Client: The target is the Hypervirulence associated protein TUDOR domain-containing protein.

Target sequence: MAFSTGDRVQWNTPQGPTQGTVRSTHTDEFEFKGQTFKATDDDPVHEVESEKTGSQAAHHASALEAAPED

Starting minibinder: SKEEELEADAAAEEATSIINNMDDNISFKAAGRLLESMLTLINYYGVKFRKTGSRRARRLAIHWINEYIKLLKIVARKLASQ

The two are predicted to dock like this:
């Protein structure tokens, strides 16, 4: 399932689940922080900004879930 | 410190992104970034375990040590195939 810019999402880390905001979406191969991500229309890659750290990370939509509502 | 914890959290986010999207063809540049992030995590949780005895810190230190070993094996295989 794909997300839109501004959506609040979460993903798992060994420290636990963490939340962020979708800032961009790629549907074709691109490079992010020296790593090639093979985004496709069926499994796009989102750049997400972490709520906790402010850092951006790239994740396939399939690795993300909608963040729980408050 | 809170600054060190934030740095460790950022390292975990970066490492998770790289690991979830890598295979045996990981670039040496991305592998270098992953290595640096994992060493930060190993140091942070290793020190926290030594100072506090936290079982969570011990578990996380061991986790990242194991991930570090996996990365080294991937890099070694990649070099051997060149």
């Amino acid at each position: 399932m794909a997300f839109s810019t501004g959506d609040r999402v979460q993903w798992n880390t060994p420290q636990g689940p963490t939340q962020g905001t979708v800032r961009s979406t790629h549907t074709d191969e691109f490079e992010f922080k020296g790593q090639t991500f093979k985004a496709t229309d069926d499994d796009p890659v989102h750049e997400v900004e972490s709520e906790k750290t402010g850092s951006q990370a790239a994740h396939h939509a399939s690795a993300l879930e909608a963040a729980p509502e408050d | 410190s809170k600054e060190e914890e934030l740095e460790a959290d950022a390292a975990a986010e970066e490492a998770t992104s790289i690991i979830n999207n890598m295979d045996d063809n990981i670039s040496f540049k991305a592998a270098g970034r992953l290595l640096e992030s994992m060493l930060t995590l190993i140091n942070y949780y290793g020190v926290k375990f030594r100072k506090t005895g936290s079982r969570r810190a011990r578990r996380l230190a061991i986790h990242w040590i194991n991930e570090y070993i996996k990365l080294l094996k991937i890099v070694a295989r990649k070099l051997a195939s060149q």

Consultant: All structures and outcomes here are computed predictions, and none has been tested by experiment.

Client: Binder N21 hydrogen-bonds to target Q35 and H60 and rests on F37, while binder R33 lies against target K33 and bonds to its backbone. Does N21D+R33V strengthen binding?

Consultant: No, predicted binding gets weaker. D21 keeps target F37 and H60, but V33 has no steady contact, and the backbone bonds from binder positions 18 and 21 to target Q35 disappear. Either change could be responsible.

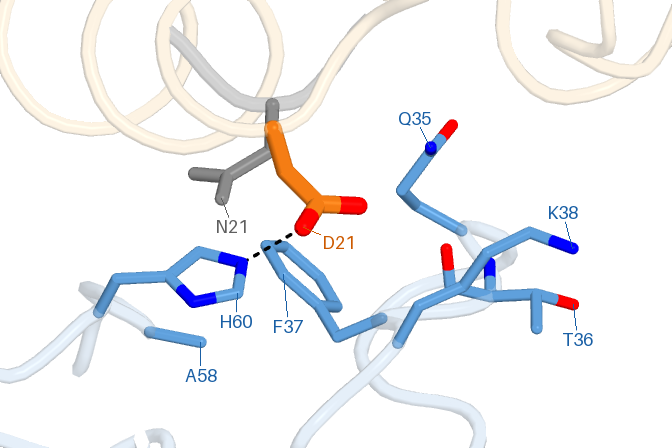
N21D is shown near target Q35, F37 and H60, with the old side chain gray, the new one orange and target residues blue. Throughout, dashed lines are the polar contacts of just the one model drawn; the text counts only contacts that most of the models share.

Client: Binder L41, in helix 2, only grazes target Q15. True or false: L41F alters binding very little.

Consultant: False; predicted binding deteriorates sharply. The variant cannot be placed on the target with confidence. Perhaps the larger ring crowds its surroundings, but there are no reliable contacts to confirm that.

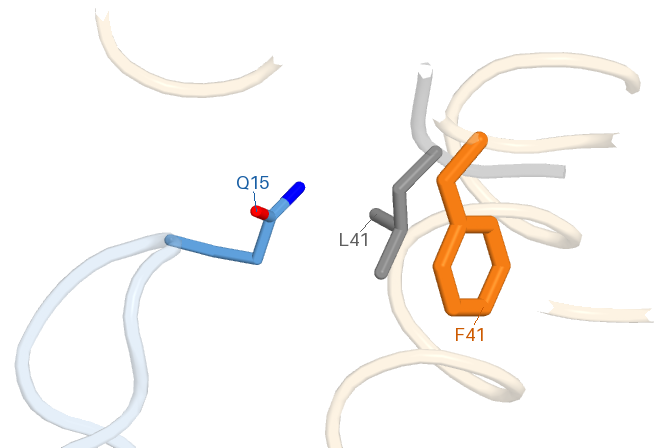
L41F is shown beside target Q15.

Client: Binder A30, in helix 2, sits against target Q35. Does A30H impair binding?

Consultant: Yes, modelled binding is greatly impaired. Histidine bonds to the backbone of target G34, but binder S27 and K29 lose G34, and binder N21 loses its bond to target Q35. The ring probably needs too much room, and a new salt bridge from binder D23 to target K38 does not compensate.

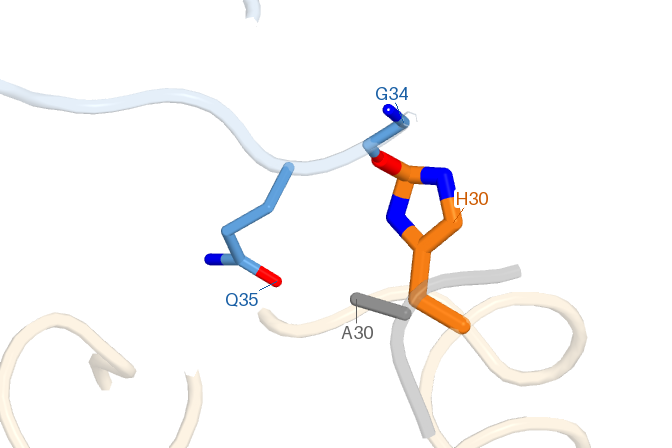
A30H is shown beside target G34 and Q35.

Client: Binder D9, in helix 1, lies against target K52 and forms a salt bridge with it. Can you tell me how binding shifts, if at all, with D9P?

Consultant: It shifts far downward in the prediction. Proline still touches target K52, without the salt bridge, and binder L6 leaves target T53. Proline lacks the backbone hydrogen a helix relies on, so it may distort helix 1.

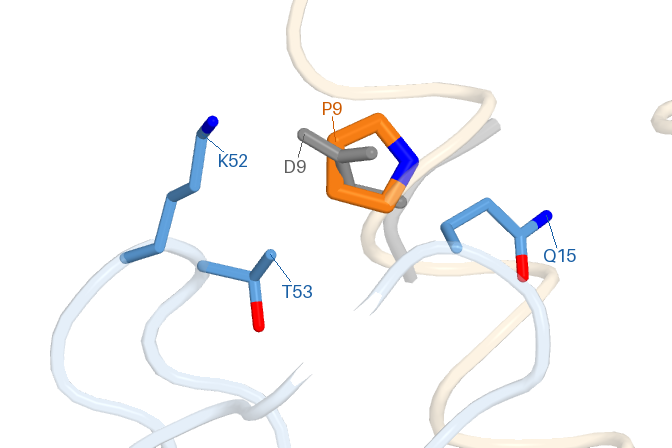
D9P is shown with target Q15, K52 and T53.

Client: Binder D9 pairs with target K52, and binder R33 bonds to the backbone of target K33. Is D9H+R33Y expected to increase affinity?

Consultant: No; a large decrease is expected. Both rings rest on the old partners, but the salt bridge and backbone bond are gone. Those losses or the added bulk may matter; the two changes cannot be separated here.

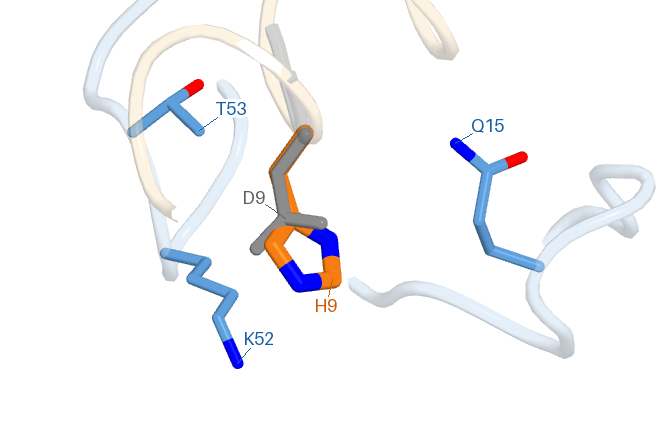
D9H is shown with target Q15, K52 and T53.

Client: Does D9E, which lengthens the binder acid paired with target K52, strengthen binding?

Consultant: No, predicted binding stays about the same. Glutamate touches target K52 but loses the salt bridge, and binder L6 leaves target T53. Those losses alone therefore seem unlikely to explain the proline result.

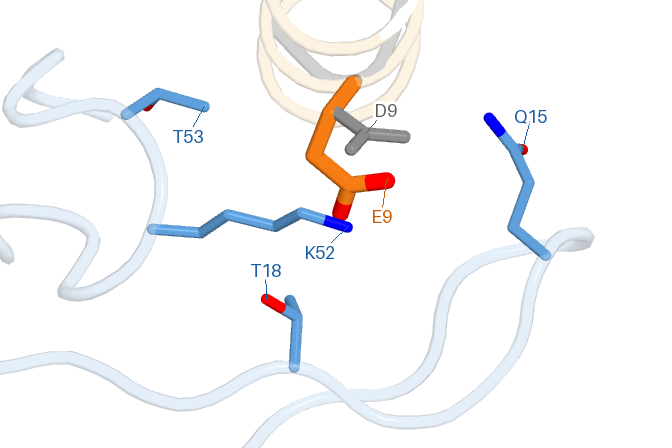
D9E is shown with target Q15, T18, K52 and T53.

Client: Binder Y45, in helix 2, leans on target Q15 and hydrogen-bonds to it. True or false: Y45Q makes very little difference to binding.

Consultant: True, as modelled. Glutamine keeps the hydrogen bond. Packing against target Q15 is lost at binder positions 45 and 60, but binder A12 and W64 gain contact with it, which may even things out.

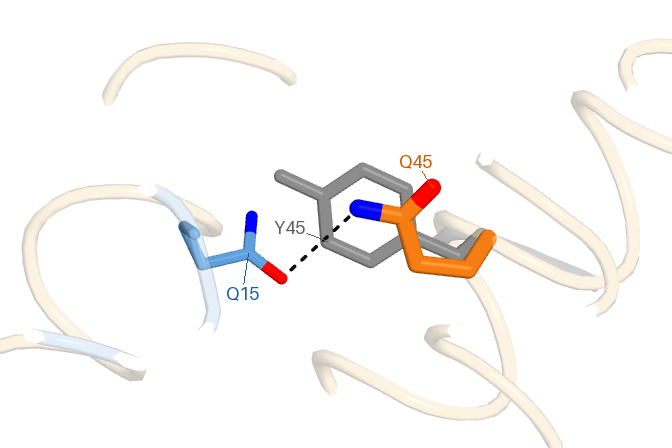
Y45Q is shown beside target Q15.

Client: Binder R33 bonds to the backbone of target K33, yet brings two positive charges close together. Does R33E impair binding?

Consultant: No; predicted binding is left intact. Glutamate finds no steady partner, and the backbone bonds to target Q35 are lost. Relief of the repulsion and a salt bridge from binder D23 to target K38 may offset this. The starting design remains the template.

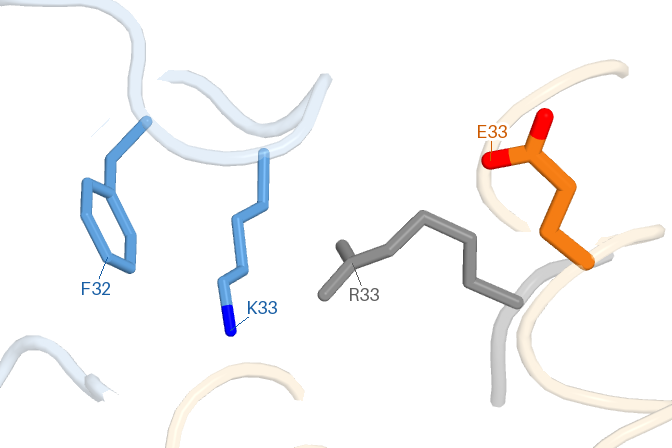
R33E is shown near target F32 and K33.

Client: Binder A12, in helix 1, just brushes target Q15, and binder L35, in helix 2, has no steady target contact. How does binding shift, if at all, with A12S+L35R?

Consultant: It shifts upward in the prediction, and this variant becomes the template. Binder S12 hydrogen-bonds to target Q15, while binder R35 has no steady partner on the target. A small hydroxyl meeting an amide is a plausible reason, but neither change is tried alone, so the credit stays with the pair.

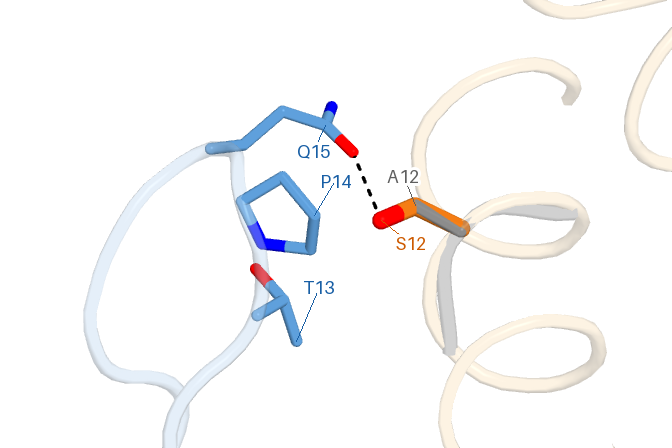
A12S is shown with target T13, P14 and Q15.

Client: Binder N21 bonds through its backbone to target Q35 and rests on F37. Binder R56, in helix 3, bonds to the backbone of target Q15. Is N21I+R56L expected to increase affinity?

Consultant: No; a decrease is expected. Isoleucine contacts target Q35 and F37 without the hydrogen bond, leucine has no steady contact, and binder I18 loses target Q35. Shedding polar links at both sites probably costs binding, though each change's share is unknown.

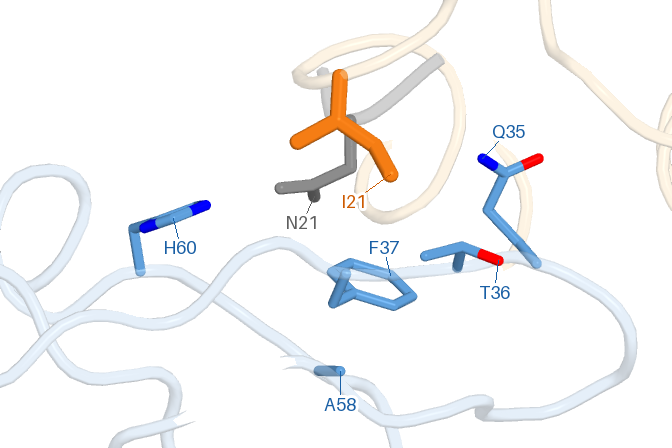
N21I is shown near target Q35, T36 and F37.

Client: Binder S17, in helix 1, hydrogen-bonds to the backbone of target A58. Does S17A strengthen binding?

Consultant: Yes, it strengthens predicted binding, and it joins the template. Alanine only skims target Q35, A57, A58 and H59, while binder N21 trades its bond to target Q35 for one to the backbone of target T36. The contacts do not clearly explain the gain. Alanine favors helices and is easier to bury than serine, which may outweigh the lost bond.

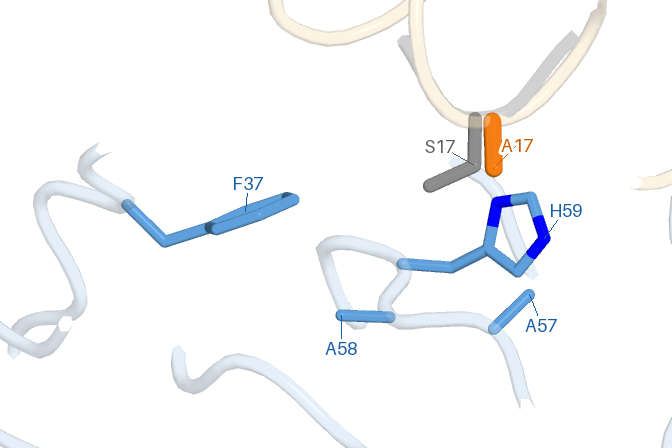
S17A is shown with target F37, A57, A58 and H59.

Client: Binder K73, in helix 3, makes no lasting contact with the target. True or false: compared with the template, K73R alters binding very little.

Consultant: True, according to the prediction. Arginine also stays off the target and keeps the positive charge, so the interface probably feels little difference.

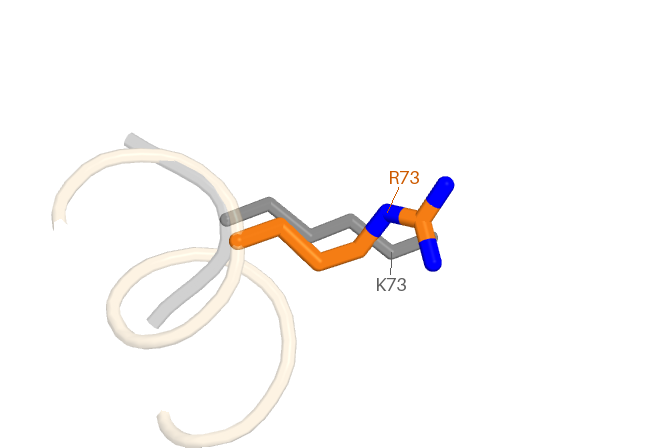
K73R is shown with no target residue near enough to draw.

Client: Binder W64, in helix 3, lies against target P14. Does W64V impair binding?

Consultant: Yes, computed binding is impaired. Valine makes no steady contact, and binder L60 loses target Q15. A broad aromatic face suits a proline ring, and valine is probably too short to replace it.

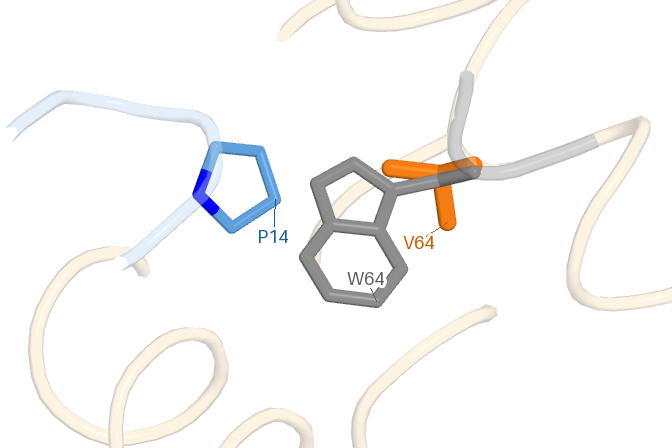
W64V is shown beside target P14.

Client: Binder E13, in helix 1, hydrogen-bonds to target S50 and T53, and binder L60, in helix 3, covers target P14 and Q15. Could you tell me how binding shifts, if at all, with E13R+L60A?

Consultant: It shifts steeply downward in the prediction, and no reliable bound arrangement emerges. Arginine cannot accept hydrogen bonds as glutamate does, and alanine offers less packing surface, so either or both could be the cause.

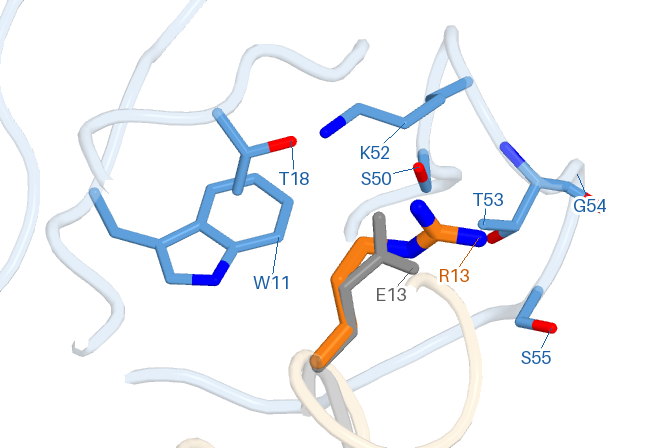
E13R is shown near target S50, K52 and T53, with the variant laid onto the template's pose.

Client: Binder M38, in helix 2, has no steady partner on the target. Is M38L expected to increase affinity?

Consultant: No; about the same affinity is expected. Leucine does not engage the target either, and it presumably fills a similar hydrophobic role within the binder.

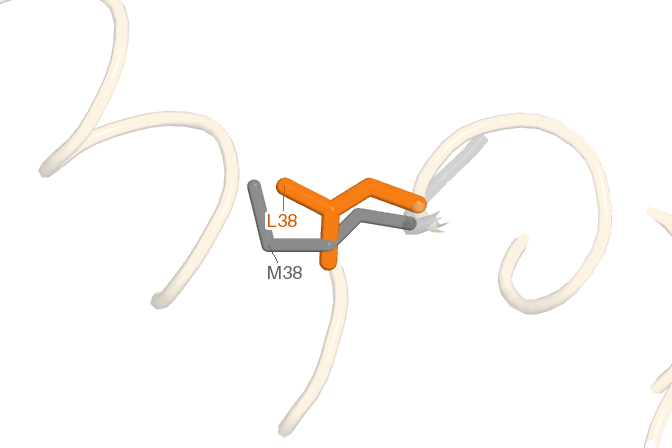
M38L is shown with no target residue close enough to appear.

Client: Does E13S alone, replacing the binder glutamate that bonds to target S50 and T53, strengthen binding?

Consultant: No, predicted binding gets much weaker. Serine loses both partners and only grazes target W11 and T18, and a new salt bridge from binder E5 to target K52 does not make up for it. The target's hydroxyls appear to need glutamate's reach and its carboxylate.

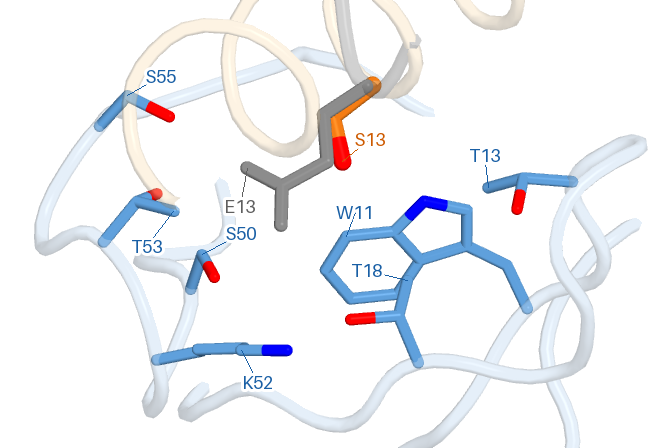
E13S is shown with target W11, T18, S50 and T53.

Client: Binder N21 now bonds to the backbone of target T36 and rests on F37. True or false: compared with the template, N21Y alters binding very little.

Consultant: True, as computed. Tyrosine lies against target F37, H59 and H60, bonding to H59 and the backbone of H60. It gives up the bond to target T36, so this may be an even exchange, and the template keeps asparagine.

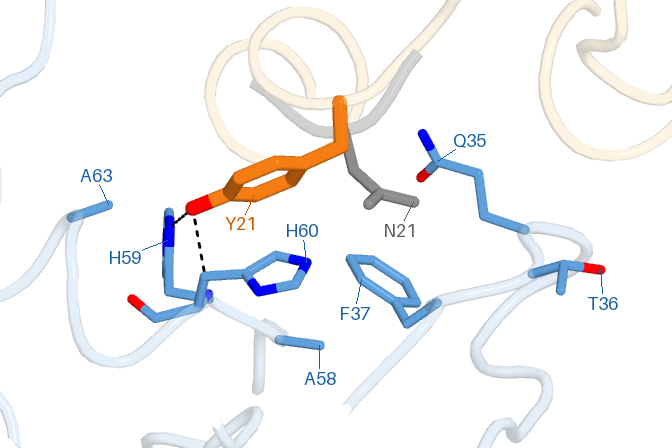
N21Y is shown with target T36, F37, H59 and H60.

Client: Binder A8, in helix 1, scarcely reaches target Q15. Does A8V impair binding?

Consultant: No; modelled binding is left intact. Valine is just as marginal a contact. Binder D9 loses both its packing and its salt bridge with target K52, again suggesting that this pairing is dispensable.

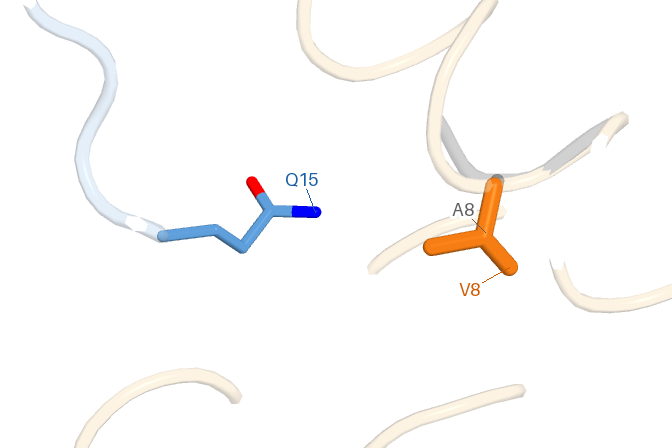
A8V is shown near target Q15.

Client: Which design comes out best overall?

Consultant: The template carrying A12S+S17A+L35R. It is predicted to bind far better than the starting design, and its interface is modelled with confidence.

Final sequence: SKEEELEADAASEEATAIINNMDDNISFKAAGRLRESMLTLINYYGVKFRKTGSRRARRLAIHWINEYIKLLKIVARKLASQ

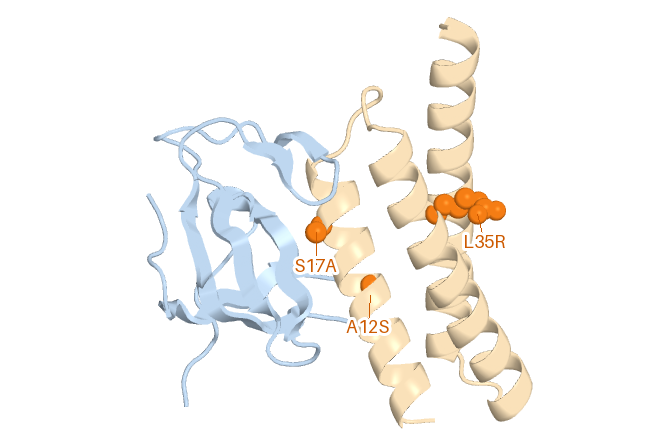
The final complex is shown with the target pale blue, the binder pale orange and the side chains that differ from the start as orange spheres.

Client: What does this target want from a binder?

Consultant: On helix 1, the predictions favor glutamate at binder position 13 to reach target S50 and T53, and alanine over serine at binder position 17, facing the target strand around A58. Binder position 21 takes asparagine or tyrosine, each combining contact with target F37 and a side chain able to hydrogen-bond. Binder position 9 accepts either acid, and its salt bridge appears optional.

Around target P14 and Q15, they favor a large aromatic at binder position 64, with binder L60 and H63 packing alongside. Target Q15 receives hydrogen bonds from binder D9, S12, Y45 and R56, and glutamine can stand in for that tyrosine. The support for binder S12 comes only together with R35.

The predictions argue against proline at binder position 9, bulky rings at 30 and 41, and shortening 13 or 64. Conservative changes away from the target, at binder positions 38 and 73, make little difference, and extra contacts alone do not guarantee better predicted binding.